Designing a minibinder against a Paenibacillus protein

The target is a large polyvalent protein-associated domain-containing protein from Paenibacillus.

Target sequence: MKNHKPSIKKLAKKLSKIAKEKGFMVQRYDAYSTNSVYLKLDYGVANSIRIGDHDGKKHLSYKFNLLTNIDKSYVEHGEYQRSYYCVEDFEKLIDDILNNKNNVLKKYGAHKYQRLMMKNQLENANKDGFWSKAKIV

Starting binder: DDMESFSKLQSFAQALIKNKKAIKKAIEDLKKIDSEDAKKLRKFLLEVKKGGGNEKALIKAMVDVLDKSSDKEFNPESWAKLFSELGLYDILKQ

In silico complex, binder last:
């Protein structure tokens, strides 16, 4: 199926809407120097989606390595390579992220997940760039 | 579920901090409720007010609750229910 591929700004708006419908807190940061948009999920506890545009080739990327150590006061994700999705597969990407979040909630519980979200809100205010400049949408 | 209860709790608390009369009234009304969850929620609101009554103070107070309480000692559903009864009533009265 062919297509007409929307701008990364239109994709960011669409993905933000769907992620919010799935229960994520979404913060957006537009990275003009690399022609990309980051959607930080659950204040970073669920990592971030990168929407990139490299010379007209648009893609989605995400790192599926949530919560390698739940007991830290700050979220630290394990080392996984970025997964790349075609922009047409945005619903599958969000569903895959939600499945991973549900597995984390099943394993560690909502209290620990909520604690990390709130600690990230406090910690991210003191960090540079993406982590402090992303805005709730 | 508990994630939904946390979301409701944060929304009600955010609505209350926008109106300082509403925070004061909620603190007074919670004093009249004879339950441990009402006492704990009242202490939480006092800490938010002490910290400046803004969103940062609210987040910091909630982190303290989550750091100091076990899952069995803190019930976000019970707190959201108490907030719903107090917060909406106070807000709607304005």
């Amino acid at each position: 199926m062919k297509n007409h591929k929307p701008s990364i700004k239109k994709l960011a708006k669409k993905l933000s809407k769907i992620a919010k419908e799935k229960g994520f807190m979404v913060q957006r940061y537009d990275a003009y120097s690399t022609n990309s948009v980051y959607l930080k999920l659950d204040y970073g506890v669920a990592n971030s989606i990168r929407i990139g545009d490299h010379d007209g080739k648009k893609h989605l990327s995400y790192k599926f390595n949530l919560l390698t150590n739940i007991d830290k006061s700050y979220v630290e994700h394990g080392e996984y390579q970025r997964s790349y999705y075609c922009v047409e597969d945005f619903e599958k990407l969000i569903d895959d992220i939600l499945n991973n979040k549900n597995n984390v909630l099943k394993k560690y519980g909502a209290h620990k997940y909520q604690r990390l979200m709130m600690k990230n809100q406090l910690e991210n205010a003191n960090k540079d760039g993406f982590w402090s400049k992303a805005k709730i949408v | 579920d508990d994630m939904e209860s946390f979301s409701k709790l944060q929304s009600f608390a955010q609505a209350l901090i926008k109106n300082k009369k509403a925070i004061k009234k909620a603190i007074e009304d919670l004093k009249k409720i004879d339950s441990e969850d009402a006492k704990k929620l009242r202490k939480f609101l006092l800490e938010v007010k002490k910290g400046g009554g803004n969103e940062k103070a609210l987040i910091k107070a909630m982190v303290d609750v989550l750091d100091k309480s076990s899952d069995k000692e803190f019930n976000p559903e019970s707190w959201a229910k108490l907030f719903s009864e107090l917060g909406l009533y106070d807000i709607l009265k304005q």

All structures and outcomes here are computed rather than measured, so real binding may differ.

1. Q: What do the binder edits p.Asp2Pro and p.Phe74Tyr do? A: They are predicted to destabilize the complex greatly. In the starting design, Asp2 grazes target Ala110 and the loop residue Phe74 rests against target His111. The variant has no reliable placement, so neither the rigid proline nor the added hydroxyl can be singled out. The starting design remains the current lead.

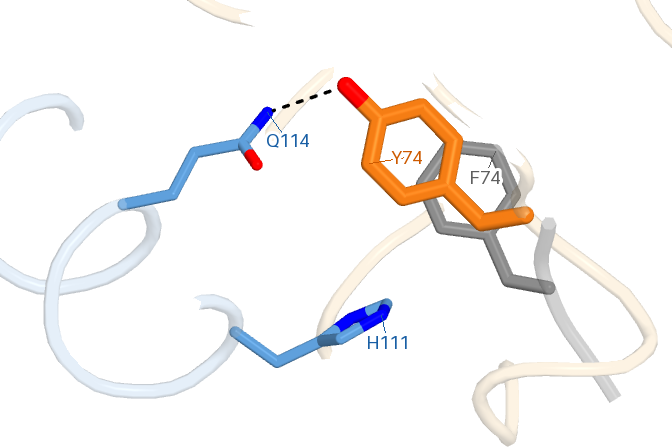
The edit p.Phe74Tyr near target His111 and Gln114, with the old side chain gray, the new one orange and target residues blue. These views use one predicted model apiece and draw its polar contacts as dashes; some don't hold up in repeat predictions, and the text doesn't count them.

2. Q: How does a variant with p.Val63Pro and p.Asp71Tyr fare? A: It is expected to be a much weaker binder. Val63, in binder helix 4, sits against target Met118 and Lys119, while Asp71 hydrogen-bonds to target His111. Proline may distort the helix and tyrosine may not preserve that bond, but no trustworthy pose emerges to check. Both are dropped.

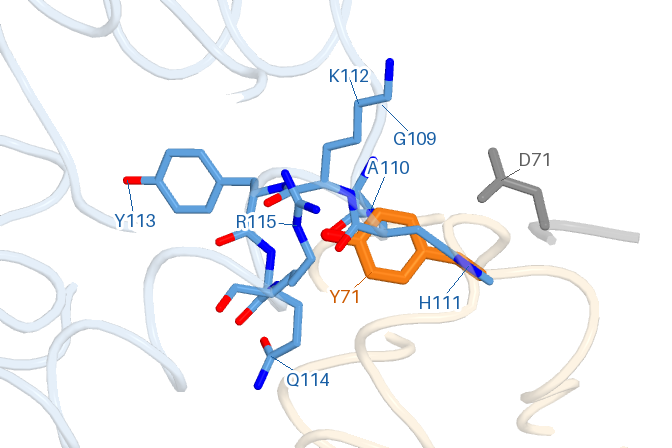
The edit p.Asp71Tyr, overlaid on the earlier pose, near target Ala110, His111 and Lys112.

3. Q: What about p.Lys56Val with p.Val63Leu? A: The pair is computed to be favorable. Lys56 has no consistent contact, whereas valine brushes target Leu122. Leu63 retains target Met118 and Lys119 and also reaches Arg115, and binder Gln10 gains a hydrogen bond to target Gln121. The longer, helix-friendly leucine plausibly covers more of the target helix, though the edits share the credit. This variant becomes the current lead.

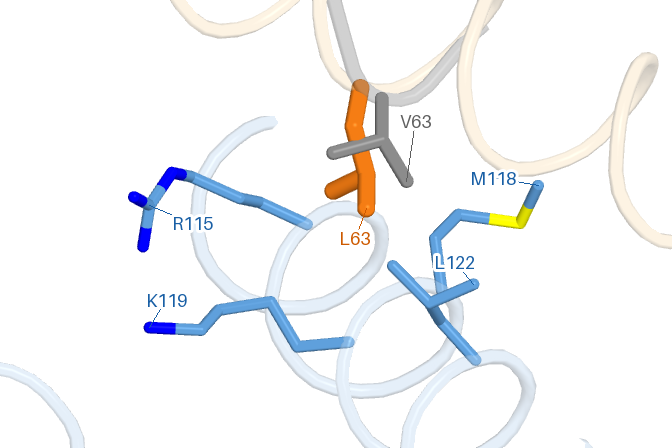
The edit p.Val63Leu beside target Arg115, Met118, Lys119 and Leu122.

4. Q: What happens with p.Asp2Ala and p.Met62Ile? A: They are expected to hurt badly. Asp2 only skims target Ala110 and His111, while Met62 lies against target Met118. A shorter, branched isoleucine might fit there less well than flexible methionine, but the variant's position is too uncertain to tell. Neither edit is kept.

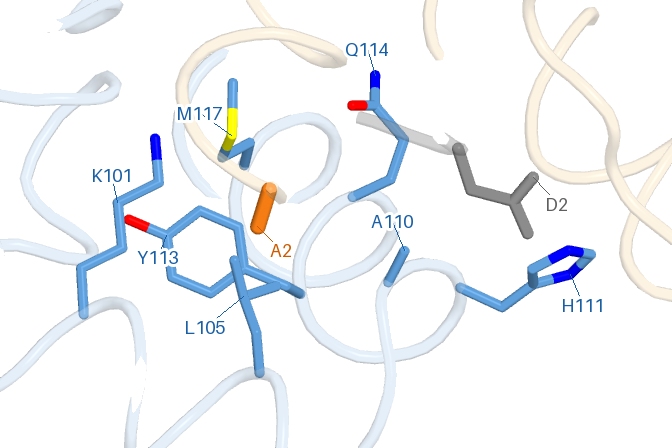
The edit p.Asp2Ala, overlaid on the earlier pose, near target Ala110, His111 and Tyr113.

5. Q: How do p.Phe6Pro and p.Pro76Leu affect the complex? A: Strong destabilization is predicted, with no dependable pose. Phe6, in binder helix 1, covers target Ala110, His111 and Gln114, while Pro76 in helix 5 hardly meets His111. Proline at position 6 removes an aromatic ring and a backbone hydrogen-bond donor, making it the likelier cause. The current lead stands.

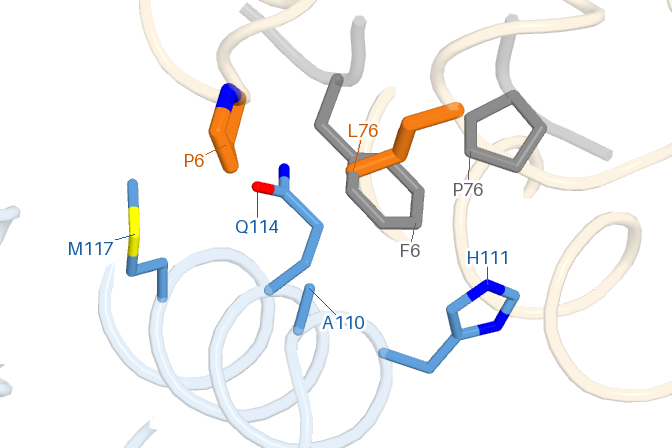
The edits p.Phe6Pro and p.Pro76Leu, overlaid on the earlier pose, near target Ala110, His111 and Gln114.

6. Q: What comes of p.Gln10Leu, p.Gln14Asn and p.Ile59Leu? A: The variant is expected to be a stronger binder. Leu10 gives up glutamine's hydrogen bond to target Gln121, keeps Met118 and adds Met25. Asn14 hydrogen-bonds to target Tyr43 and touches Ile136, where glutamine had no stable partner. Leu59 adds target Tyr43 to its contacts with Met118, Gln121 and Leu122.

Elsewhere, binder Met3 gains target Lys101 and Gln114, Phe6 trades Ala110 and His111 for Met117, and Phe74 leaves His111. The combined benefit probably comes from extending nonpolar packing onto the target's loops. All three edits enter the current lead.

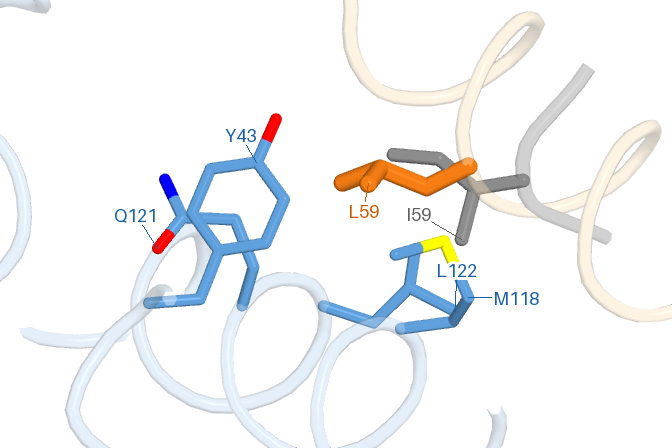
The edit p.Ile59Leu among target Tyr43, Met118, Gln121 and Leu122.

7. Q: What is the effect of p.Asp67Leu and p.Phe74Tyr? A: They are computed to be highly unfavorable. Asp67 in helix 4 forms a salt bridge with target Arg115, which uncharged leucine cannot make, and Phe74 now only grazes target Gln114. The lost charge pair is a plausible cause, although the variant cannot be reliably positioned. Both are discarded.

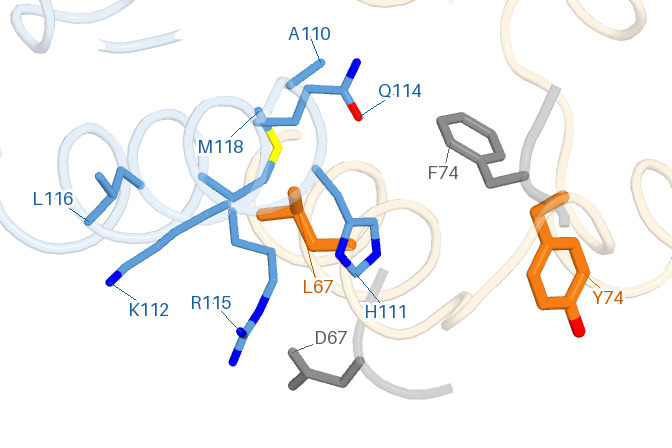
The edits p.Asp67Leu and p.Phe74Tyr, overlaid on the earlier pose, near target His111, Gln114 and Arg115.

8. Q: How do p.Lys60Glu, p.Asp71Pro and p.Asn75Asp perform together? A: The prediction is a far weaker binder with no settled pose. Lys60 leans on target Leu122, Asp71 touches target His111, and Asn75 has no regular partner. Glutamate offers less hydrocarbon for packing than lysine, and proline constrains the loop, so either could contribute. None carries forward.

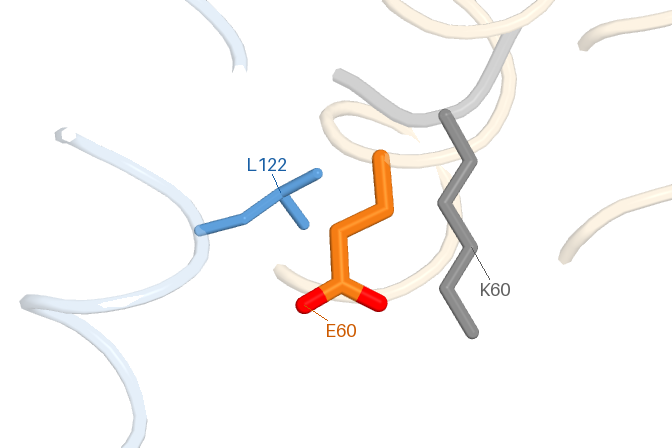
The edit p.Lys60Glu, overlaid on the earlier pose, beside target Leu122.

9. Q: What follows from p.Ser7Tyr and p.Leu10Lys? A: The two are predicted to destabilize the complex severely. Ser7 hydrogen-bonds to the backbone of target Gly23, and Leu10 nestles against target Met25 and Met118. Lysine would bring a charge between those methionines, and tyrosine may crowd the target loop, though no credible pose confirms either idea. The current lead is unchanged.

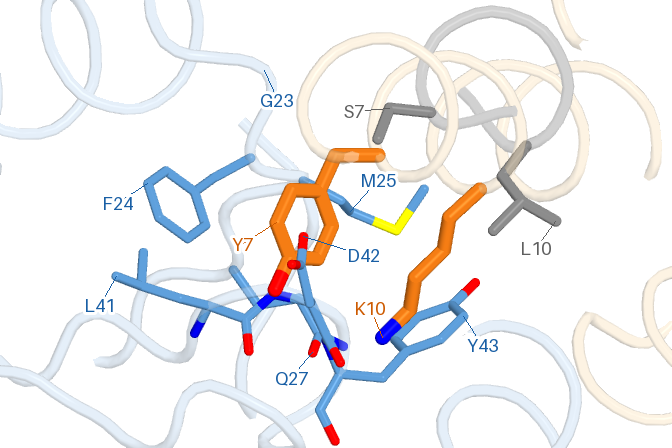
The edits p.Ser7Tyr and p.Leu10Lys, overlaid on the earlier pose, near target Gly23, Met25 and Tyr43.

10. Q: What do p.Leu66Ile and p.Asp67Gly do? A: They are expected to hurt considerably, leaving the binder's placement uncertain. Leu66 contacts target His111, Gln114 and Arg115, and its backbone hydrogen-bonds to His111. Glycine removes Asp67's salt bridge to target Arg115. Both replacements also favor helices less, which may loosen this end of helix 4. They are set aside.

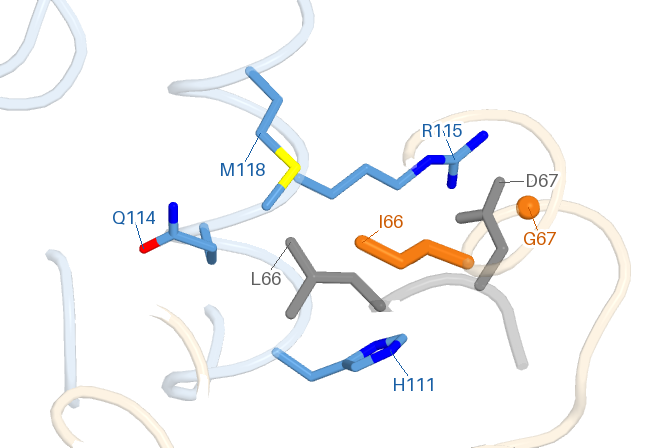
The edits p.Leu66Ile and p.Asp67Gly near target His111, Gln114, Arg115 and Met118.

11. Q: How does the design respond to p.Ser7Met and p.Ile17Val? A: These edits are predicted to stabilize the complex. Met7 exchanges serine's hydrogen bond to target Gly23 for packing against target Met117, while position 17 has no lasting contact before or after. Binder Leu10 gains target Tyr43. In return, Met3 loses target Lys101, Phe6 loses Met117, and Ser69 loses a backbone hydrogen bond to His111. Nonpolar contact from the flexible methionine may outweigh these losses, though it is not tested alone. Both edits join the current lead.

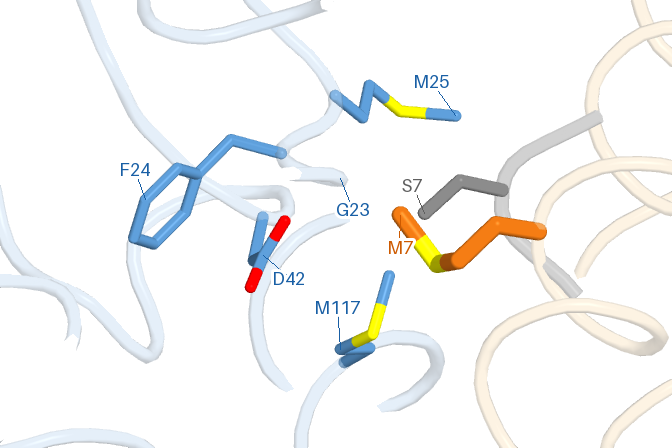
The edit p.Ser7Met near target Gly23, Met25 and Met117.

12. Q: What about p.Phe6Ile, p.Ser11Glu and p.Leu63Ile? A: The set is computed to be very unfavorable and yields no convincing pose. Phe6 and Leu63 both meet target Met118, with Phe6 also on Gln114 and Leu63 on Arg115 and Lys119. Ser11 has no steady partner. Isoleucine is nonpolar too, so its different shape may be the difficulty. The current lead stays.

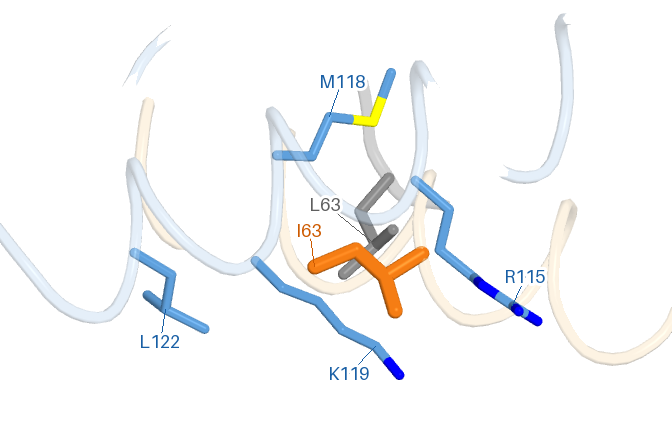
The edit p.Leu63Ile beside target Arg115, Met118 and Lys119.

13. Q: How does p.Phe6Ile fare with p.Ala13Leu and p.Asp71Pro? A: A much weaker binder is expected, without a reliable placement. Neither Ala13 nor Asp71 consistently touches the target in the current lead. That points toward losing Phe6's ring against target Gln114 and Met118, although the other edits could disturb the binder's own fold. All are dropped.

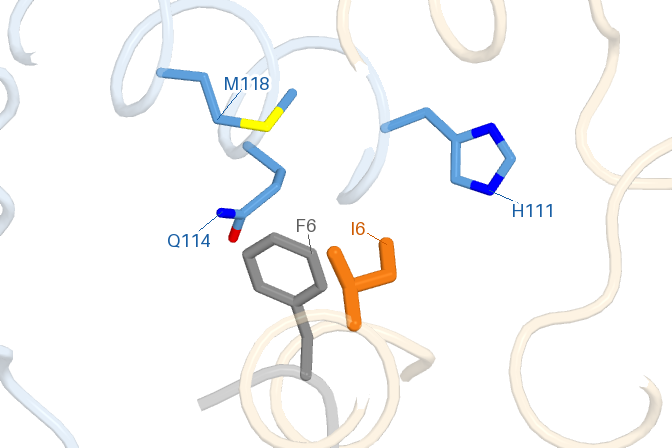
The edit p.Phe6Ile near target His111, Gln114 and Met118.

14. Q: What results from p.Phe6His and p.Val56Ala? A: The pair is expected to hurt. His6 keeps target Gln114 but loses Met118, and binder Met3 slips off target Gln114. Ala56 brushes target Leu122 just as valine does. The smaller, more polar histidine ring probably suits the methionine less well than phenylalanine. Neither edit is adopted.

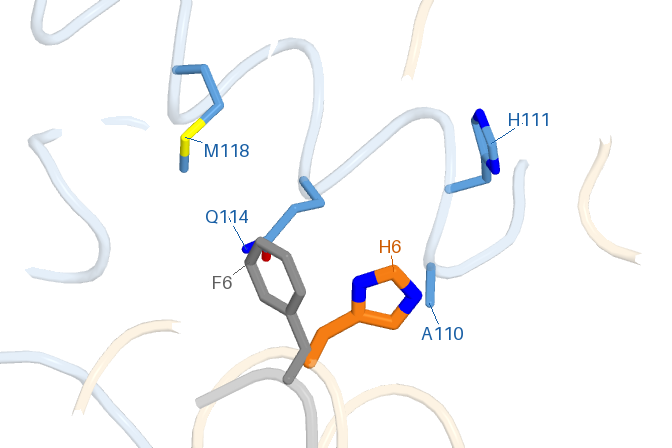
The edit p.Phe6His near target Ala110, His111, Gln114 and Met118.

15. Q: What do p.Glu55Ala, p.Lys60Glu and p.Leu66Ile do together? A: They are predicted to destabilize the complex greatly. Alanine cannot reproduce Glu55's hydrogen bond to target Gln121. The other edits alter Lys60, which lies on target Leu122, and Leu66, which lies on target Gln114 and Arg115. With changes all along helix 4 and no clear pose, the cause is unresolved. The current lead holds.

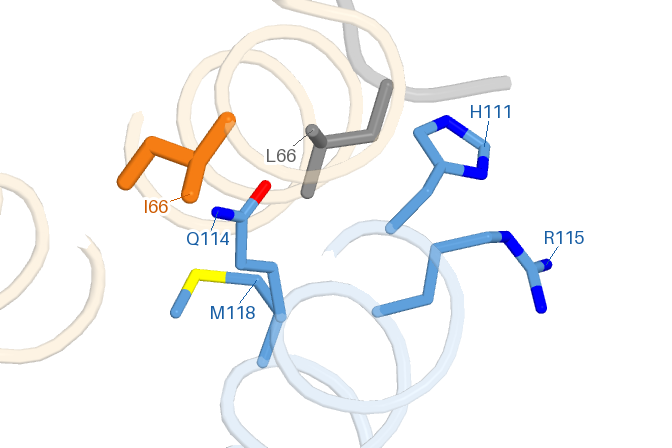
The edit p.Leu66Ile, overlaid on the earlier pose, near target His111, Gln114 and Arg115.

16. Q: How do p.Glu55Trp, p.Leu59Met and p.Asp67Arg turn out? A: The result is computed to be strongly unfavorable, with no trustworthy pose. Bulky tryptophan replaces the glutamate bonded to target Gln121, and methionine replaces the leucine fitted against target Tyr43, Met118, Gln121 and Leu122. Arg67 could repel target Arg115, which aspartate attracts. None is retained.

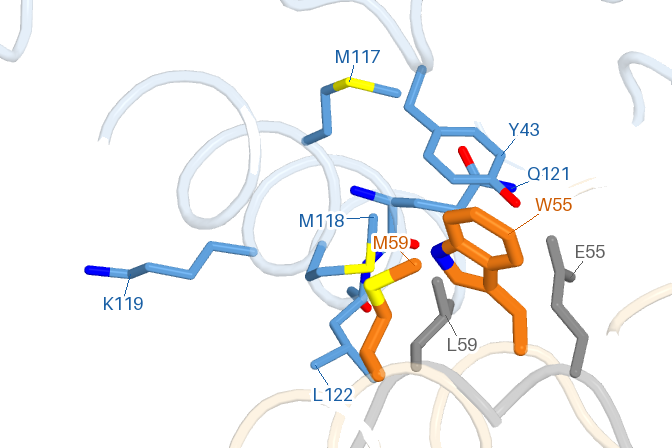
The edits p.Leu59Met and p.Glu55Trp, overlaid on the earlier pose, near target Tyr43, Met118, Gln121 and Leu122.

17. Q: What is the effect of p.Phe6Ile, p.Lys60Glu and p.Phe74Tyr? A: They are expected to hurt severely, and the variant cannot be placed with confidence. The first two edits alter contacts with target Gln114, Met118 and Leu122, while Phe74 has no persistent target contact. Each edit also appears in other unfavorable variants, never alone, so their shares remain unknown. The current lead is kept.

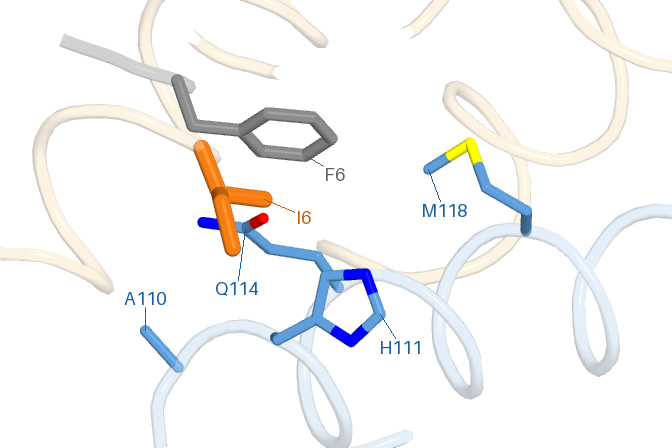
The edit p.Phe6Ile, overlaid on the earlier pose, near target His111, Gln114 and Met118.

The best design overall is variant 11, which carries p.Ser7Met, p.Gln10Leu, p.Gln14Asn, p.Ile17Val, p.Lys56Val, p.Ile59Leu and p.Val63Leu. It is expected to be a much stronger binder than the starting design, and its interface is predicted with confidence.

Final binder: DDMESFMKLLSFANALVKNKKAIKKAIEDLKKIDSEDAKKLRKFLLEVKKGGGNEVALLKAMLDVLDKSSDKEFNPESWAKLFSELGLYDILKQ

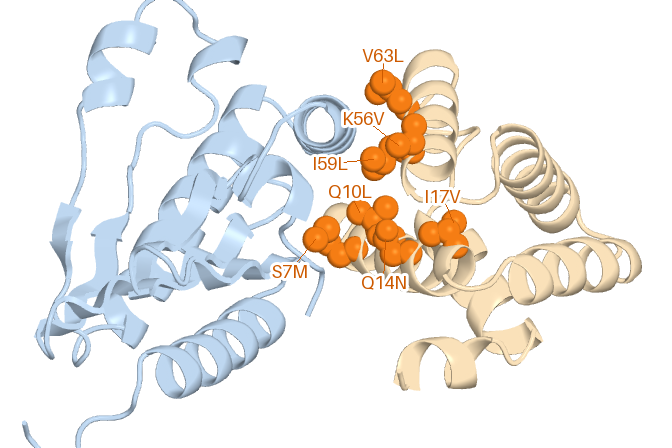
The final complex, with the target pale blue, the binder pale orange and side chains that differ from the start as orange spheres.

The predictions favor a nonpolar face on binder helices 1 and 4, centered on target Met118 and formed by Phe6, Leu10, Leu59, Met62 and Leu63. Binder Met3 extends it toward target Leu105 and Tyr113, Met7 to Met117, Leu66 to Gln114 and Arg115, and Lys60 to Leu122. Around this face, they favor polar partners: binder Asn14 for target Tyr43, Glu55 for Gln121, and acidic Asp67 for Arg115.

They disfavor variants with proline within these helices, lysine at binder position 10, no negative charge at 67, glutamate at 60, replacements for Phe6 or Glu55, or isoleucine at 62, 63 or 66. Because every variant combines edits, these preferences remain inferences about the individual positions.